Notes on a Nanobody Against a BrnT Family Toxin

The target is a BrnT family toxin from Fuerstiella, and the sequence used here may be only one domain of it. BrnT proteins are the toxin halves of bacterial toxin-antitoxin pairs.

The target sequence is: MSWDSIIWDFEAGGNVDKVHEHGLTQDDVENALIDPVSHGISRSSGRDIIWGFALDGRLIAVPYDEIDEFTVKPVTAWYDED

The binder is a nanobody, a single antibody domain that meets its target mostly through three loops, CDR1, CDR2 and CDR3. Residues in both chains are numbered sequentially along the sequence shown.

The starting binder sequence is: EVQLVESGGGLVQTGGSLRLSCTASGSISSFYVMGWYRQVPGTQYELVAGISSSGNTKYEDSVKGRFTISRDNAKNTLYLQMNSLKPEDTGMYYCAGRDRENFKKSWGQGTQVTVSS

This is the structural model for those sequences.
Amino acid sequence: MSWDSIIWDFEAGGNVDKVHEHGLTQDDVENALIDPVSHGISRSSGRDIIWGFALDGRLIAVPYDEIDEFTVKPVTAWYDED
Amino acid sequence: EVQLVESGGGLVQTGGSLRLSCTASGSISSFYVMGWYRQVPGTQYELVAGISSSGNTKYEDSVKGRFTISRDNAKNTLYLQMNSLKPEDTGMYYCAGRDRENFKKSWGQGTQVTVSS
């Protein structure tokens, strides 16, 4: 997967707020998206999910929408440690 | 398995500086992320600073503006420049990284940093 742009929504209730609620930053999420460990599909929503590492070395899951072939919009993110 | 070896710790007075080095036995590009962690005996490990393969960094709030993480891919070395040191920075500092091949976190042996009043 190769994309050039990641869409962040800074409005109240946007994806910036959602990732911050889980203790993550935009940089954590971006690292997972640009250097992924694995990819899957959410069984509950059908949405694409990337797994990768946050900058603190912990595994995170990032569901996202593909806006176009070069642009993605993360929905949220959370630590998904085993 | 890539091994990590820290150096550069020591005793320094408050307000002083140290530079820690972490040399890898292989390429540091083999890590998803690398970081420096510290532990005061009897406490949990705390992230001090992290760096991704693309160069994005993250710092613990208490060290922002004083510490700088960096890497030199040609030398397979991760650095932590520590300025304006405080007694509360005292602890064992560890280099660690998430290896792309096995996903396990590789840890160094640690280097002691002691900041005197």
């Amino acid at each position: 997967m190769s994309w050039d742009s990641i869409i962040w929504d800074f409005e109240a209730g946007g994806n910036v707020d959602k990732v911050h609620e889980h203790g993550l930053t935009q940089d954590d999420v971006e690292n997972a998206l640009i250097d992924p460990v694995s990819h899957g599909i959410s069984r509950s929503s059908g949405r694409d999910i990337i797994w990768g590492f946050a900058l603190d070395g912990r595994l995170i899951a990032v569901p996202y929408d593909e806006i176009d072939e070069f642009t993605v919009k993360p929905v949220t993110a959370w630590y998904d440690e085993d | 398995e890539v091994q990590l070896v820290e150096s550069g710790g020591g005793l320094v007075q408050t307000g002083g500086s140290l530079r820690l080095s972490c040399t890898a036995s292989g390429s540091i590009s083999s890590f998803y992320v690398m970081g420096w962690y510290r532990q005061v005996p009897g406490t949990q490990y705390e992230l001090v600073a992290g760096i991704s393969s693309s160069g994005n960094t993250k710092y613990e709030d208490s060290v922002k503006g004083r510490f700088t993480i960096s890497r030199d891919n040609a030398k397979n070395t991760l650095y932590l420049q520590m300025n304006s040191l405080k007694p509360e920075d005292t602890g064992m500092y560890y280099c660690a990284g998430r290896d792309r091949e096995n996903f396990k976190k590789s840890w160094g042996q640690g280097t002691q940093v002691t900041v005197s009043s």

The site on the target has two characters. One part is acidic: D27, D28 and E30 on a helix, D35 in a loop after it, and D56 in another loop. The other part is greasy: I34 at the helix end, V37 and F53 on strands, and L55 beside them. N31 adds a polar spot on the helix.

The starting nanobody was modelled across both parts. In CDR1, binder Y32 lay against D35, V37 and F53, and V33 against F53 and L55. In CDR2, S53 hydrogen-bonded to D35, while K58 formed a salt bridge with D28 and rested on L55. In CDR3, R98 packed against F53 and G57 and hydrogen-bonded to the backbone of G57, R100 paired with D35, and F103 sat on V37. Two framework residues helped near D56: Y37 hydrogen-bonded to its backbone and L47 packed against it.

Every structure in these notes is a model, and every outcome is a prediction computed from a score of the modelled interface, not a measurement. Whether any of these designs truly binds is unknown.

Trial 1 made two CDR2 mutations in the starting design, N56K and T57I. The old N56 only grazed the target's D27 and L55, and T57 made slight contact with L55. The double mutant was superior by the score and became the best design so far. K56 now packed against D27, E30, N31 and L55 and formed salt bridges with D27 and E30, while I57 still only brushed L55. S52 of the binder also gained a hydrogen bond to N31. A positive side chain facing two acids is a likely reason, though the two mutations were not tested apart.

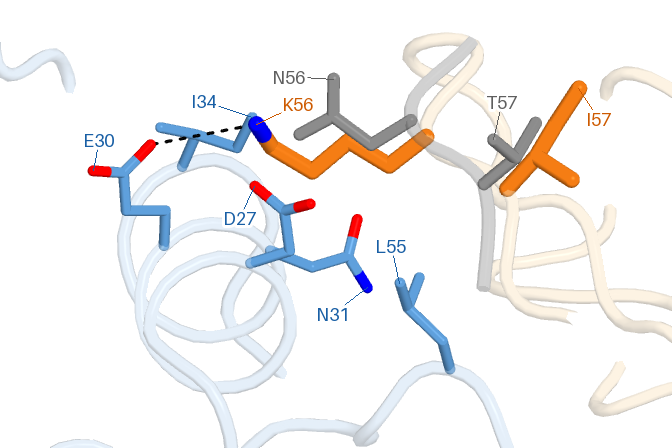
Close-up of N56K and T57I, with the old side chains in gray, the new ones in orange and target residues D27, E30, N31, I34 and L55 in blue. Throughout, dashed lines are the polar contacts of just the one model drawn; only those that persist from model to model count as bonds in the text.

Trial 2 tested I51L, also in CDR2. I51 had no steady contact with the target. The variant was superior by the score, so it was carried forward as the best design so far. L51 did not touch the target either, but S54 nearby in the loop gained a hydrogen bond to N31. Perhaps the change of side-chain shape shifted the loop a little, but the contacts do not show this directly.

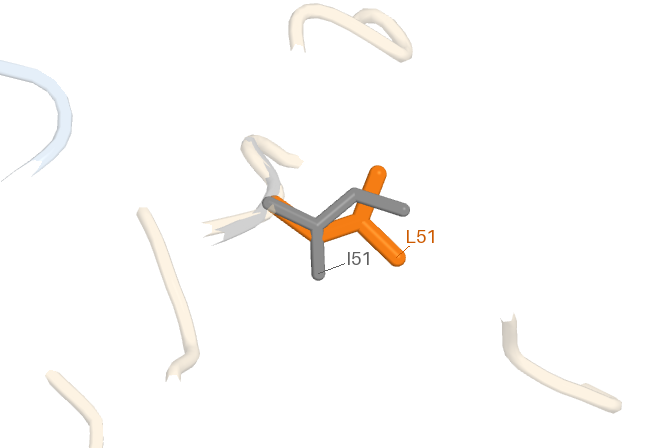
Close-up of I51L, where no target residue is close enough to be drawn.

Trial 3 paired Y32E in CDR1 with R100S in CDR3. Y32 packed against D35, V37 and F53, and R100 held a salt bridge with D35. By the score the pair was far inferior, and the best design so far stayed in place. The model found no placement of this variant that it could trust, so there were no new contacts to read. The pair removed an aromatic ring from a greasy patch and a positive charge from beside D35, and it added a negative charge near that same acid. Any of these could have hurt, and the trial cannot separate them.

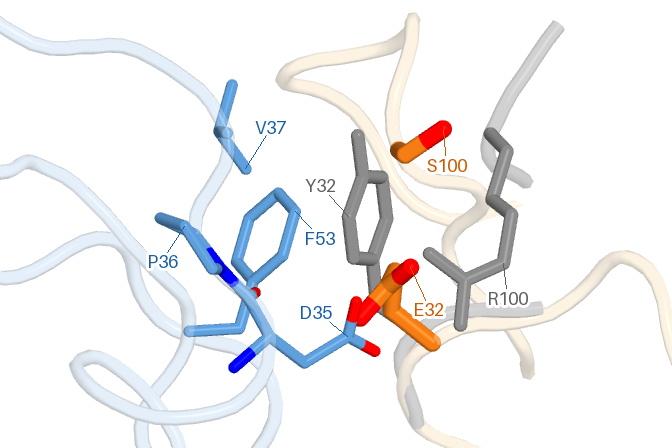
Close-up of Y32E and R100S, laid onto the earlier design's pose, with target residues D35, P36, V37 and F53.

Trial 4 changed CDR2 twice, with S53T and K56G. S53 hydrogen-bonded to D35, and K56 was the lysine that packed on the helix and paired with D27 and E30. This variant was inferior by the score, though not drastically, and it was not kept. T53 had no steady contact, G56 only grazed L55, and R98 in CDR3 no longer packed against G57. Glycine has no side chain to offer the acids, which probably accounts for part of the loss, but S53T may have contributed too.

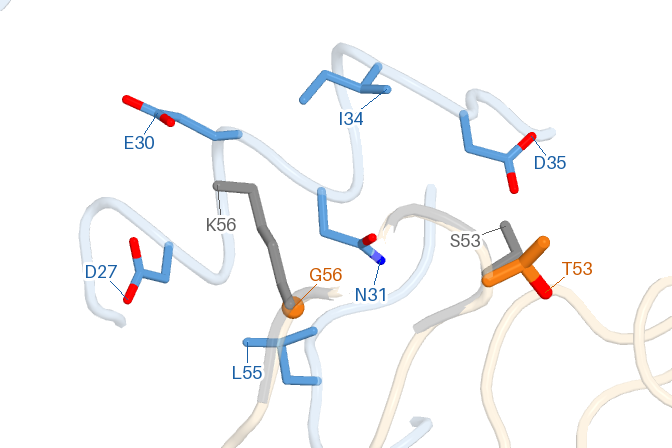
Close-up of S53T and K56G, with target residues D27, E30, N31, I34, D35 and L55.

Trial 5 moved to CDR3 with N102T and F103L. N102 had no steady contact, and F103 packed against V37. The score placed the variant as superior, and it became the best design so far. L103 now packed against both V37 and F53, while T102 still made no steady contact. In exchange, V33 lost its packing on F53 but kept L55. Leucine is smaller than phenylalanine yet still greasy, which may suit this patch; even so, the gain belongs to the pair.

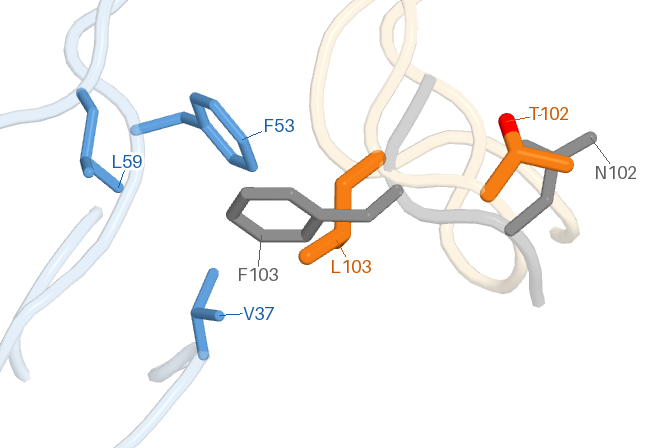
Close-up of N102T and F103L, with target residues V37, F53 and L59.

Trial 6 combined V33R in CDR1 with R98N in CDR3. V33 rested on L55, while R98 packed on F53 and hydrogen-bonded to the backbone of G57. The result was far inferior by the score, and the best design so far did not change. Again the model gave no reliable placement. A large charged side chain is a poor match for greasy L55, and asparagine is shorter than arginine and uncharged, but the blame cannot be divided.

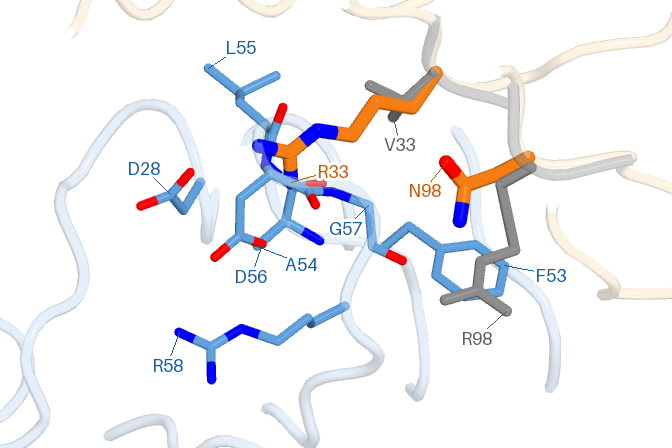
Close-up of V33R and R98N, laid onto the earlier design's pose, with target residues including F53, L55, D56 and G57.

Trial 7 took position 33 alone, with V33T. The valine it replaced packed against L55. Far inferior was the verdict of the score, and the variant was dropped. No dependable model of the bound form emerged. Threonine is close to valine in size but carries a polar hydroxyl, so the likely cost is a less greasy surface against L55. Here one mutation bears the whole result.

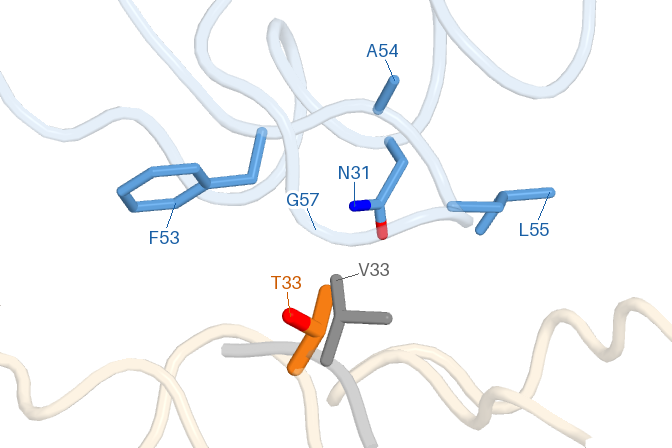
Close-up of V33T, with target residues N31, F53, A54, L55 and G57.

Trial 8 was another single mutation, K105H, near the end of CDR3. K105 made only slight contact with D56 and G57. The variant proved far inferior by the score, and the best design so far remained. The model could not settle on a binding arrangement. Histidine is mostly uncharged at neutral pH, so a positive charge near D56 may have been lost, but such faint contacts do not explain so large a drop.

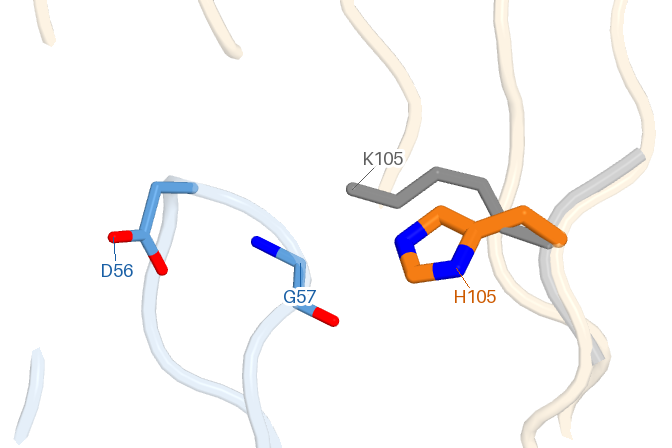
Close-up of K105H, laid onto the earlier design's pose, with target residues D56 and G57.

Trial 9 joined Y32L in CDR1 to K56S in CDR2. Y32 covered D35, V37 and F53, and K56 served the acidic helix through D27 and E30. Scored against the best design so far, the pair was far inferior and went no further. There was no credible bound model to examine. Leucine is greasy but lacks the aromatic ring, and serine is short and uncharged, so each may have cost something.

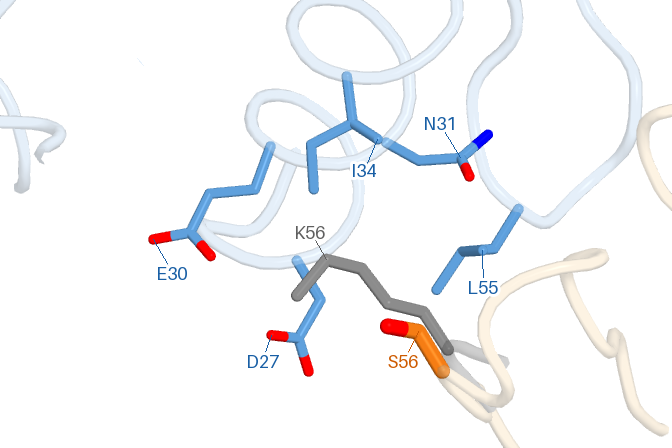
Close-up of K56S, with target residues D27, E30, N31, I34 and L55.

Trial 10 placed R98L and K105N together in CDR3. R98 packed on F53 and bonded to the G57 backbone, and K105 lightly touched D56 and G57. By the score this was far inferior, leaving the best design so far untouched. The bound arrangement was too uncertain to interpret. Leucine could still meet F53 but cannot hydrogen-bond through its side chain, and both mutations removed positive charge.

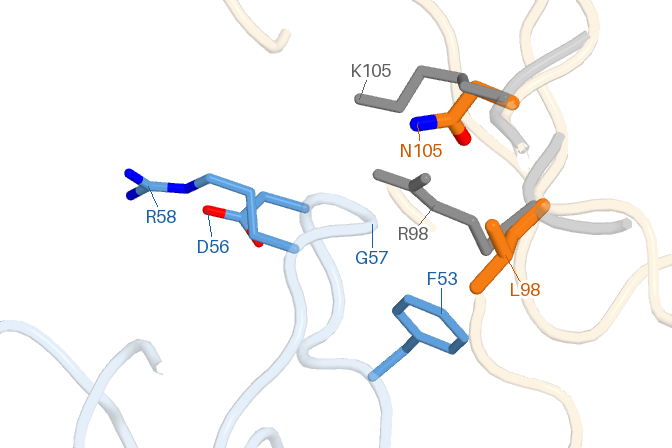
Close-up of R98L and K105N, laid onto the earlier design's pose, with target residues F53, D56, G57 and R58.

Trial 11 tested K58N alone in CDR2. K58 formed the salt bridge with D28 and also lay on L55. The variant fell far inferior by the score and was set aside. The model offered no firm picture of it bound. Asparagine is shorter and has no charge to pair with D28, which is the probable reason.

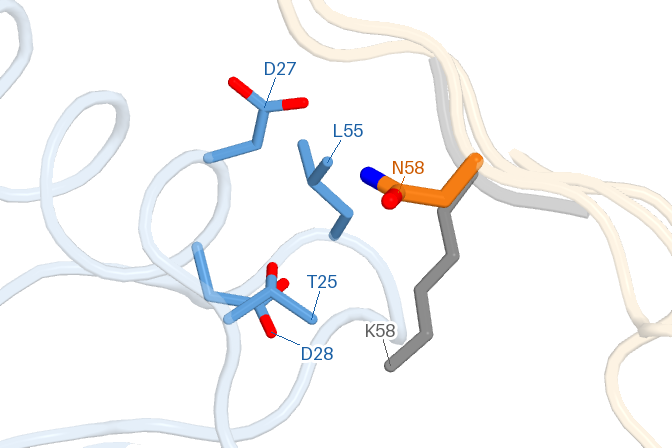
Close-up of K58N, laid onto the earlier design's pose, with target residues T25, D27, D28 and L55.

Trial 12 put two larger side chains into CDR2, G50M and S54R. G50 barely met L55, while S54 hydrogen-bonded to N31 and packed against I34. The outcome was far inferior by the score, with the best design so far unchanged. No convincing bound model was obtained. Added bulk where small residues had fitted is a plausible cause, but which position mattered more is unknown.

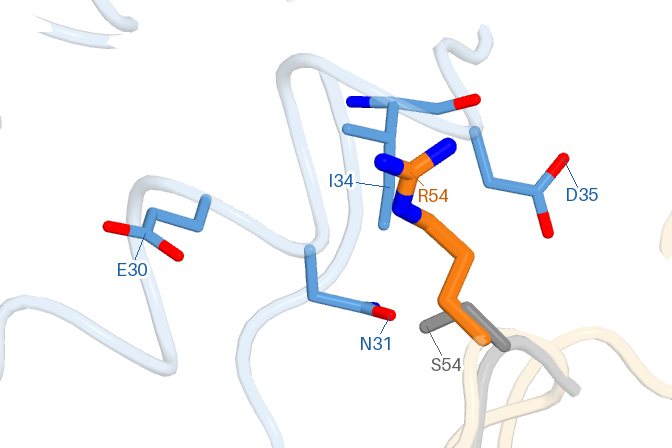
Close-up of S54R, laid onto the earlier design's pose, with target residues E30, N31, I34 and D35.

Trial 13 changed only S53, to aspartate (S53D). In the best design so far, S53 made just a light contact with D35. The mutant was far inferior by the score and was not carried on. Its placement on the target could not be modelled with confidence. Putting a negative charge next to the negative D35 would be expected to repel.

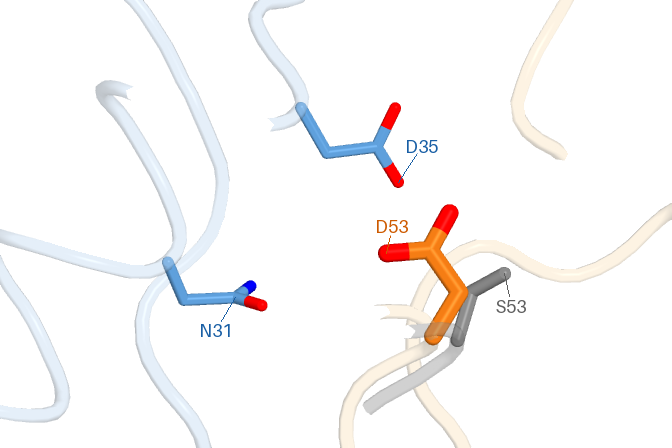
Close-up of S53D, laid onto the earlier design's pose, with target residues N31 and D35.

Trial 14 mutated S54G in CDR2 and R98K in CDR3. S54 held N31 and packed on I34; R98 lay on F53 and bonded to the backbone of G57. Together they were far inferior by the score, so nothing was carried forward. The model was again unsure how the variant would bind. Glycine has no side chain to reach N31, and lysine keeps arginine's charge but not its broad, flat end group. Either change could matter.

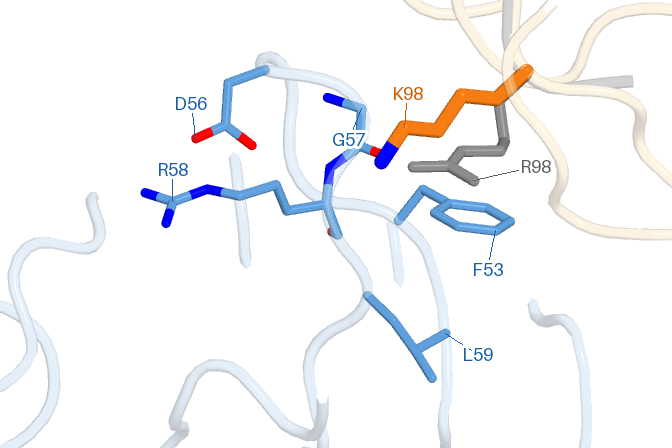
Close-up of R98K, laid onto the earlier design's pose, with target residues including F53, D56 and G57.

Trial 15 worked in CDR3 with R100Y and L103I. R100 paired with D35, and L103 packed against V37 and F53. This design was far inferior by the score, and the best design so far held. No usable contacts came out of the model. Tyrosine has no positive charge for D35, a likely loss; isoleucine is as greasy as leucine but branches differently, and its share is unclear.

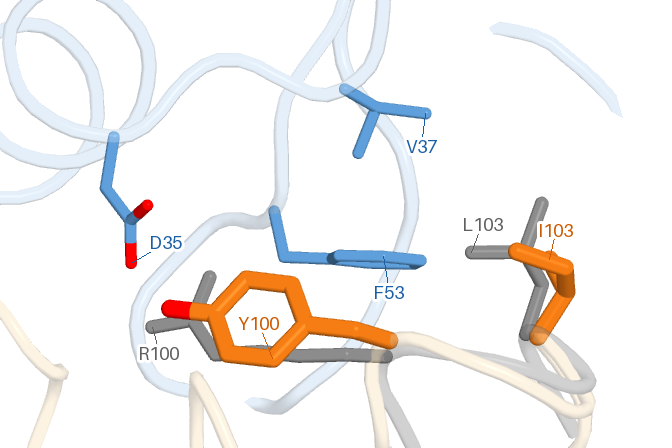
Close-up of R100Y and L103I, laid onto the earlier design's pose, with target residues D35, V37 and F53.

Trial 16 altered neighbours in CDR1, Y32E and V33Y. Y32 packed against D35, V37 and F53, and V33 against L55. The score made the pair far inferior, and it was rejected. A trustworthy bound model was missing here too. Glutamate brings negative charge towards D35 and gives up the ring, while tyrosine is much larger than valine; the two effects cannot be told apart.

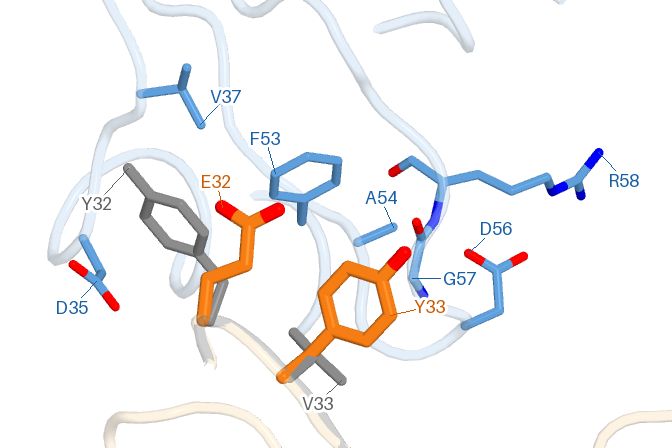
Close-up of Y32E and V33Y, laid onto the earlier design's pose, with target residues including D35, V37 and F53.

The overall best was therefore the design from trial 5, which carries N56K, T57I, I51L, N102T and F103L. It was far superior to the starting design by the score, though its modelled interface is only moderately confident.

The final binder sequence is: EVQLVESGGGLVQTGGSLRLSCTASGSISSFYVMGWYRQVPGTQYELVAGLSSSGKIKYEDSVKGRFTISRDNAKNTLYLQMNSLKPEDTGMYYCAGRDRETLKKSWGQGTQVTVSS

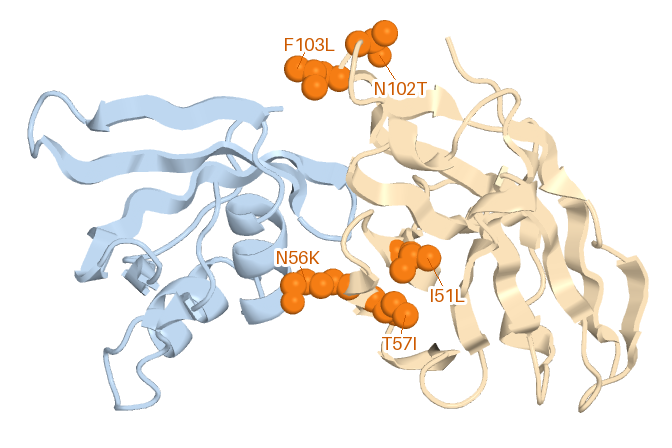
The whole final complex, with the target in pale blue, the binder in pale orange and the side chains that differ from the start as orange spheres.

What does this target want from a binder? The predictions favor positive side chains facing its acids. K58 opposite D28 has the clearest support, since K58N failed alone. Lysine at 56, near D27 and E30, and arginine at 100, near D35, fit the same pattern, but were tested only alongside other mutations. K105 also seems worth keeping, for reasons the contacts do not explain.

The greasy patch calls for a different chemistry. The predictions favor a small, greasy valine at 33 against L55, where even threonine failed alone. They also favor tyrosine at 32 and leucine at 103 over V37 and F53, and arginine at 98 between F53 and the G57 backbone, though the evidence there comes from paired mutations. In CDR2, small serines at 53 and 54 look best near D35 and N31.

What to avoid follows from this: negative charge near D35, as S53D showed by itself, loss of the lysine facing D28, and polar replacements for V33. Added bulk at 50 or 54 is also doubtful, though those two were changed only together.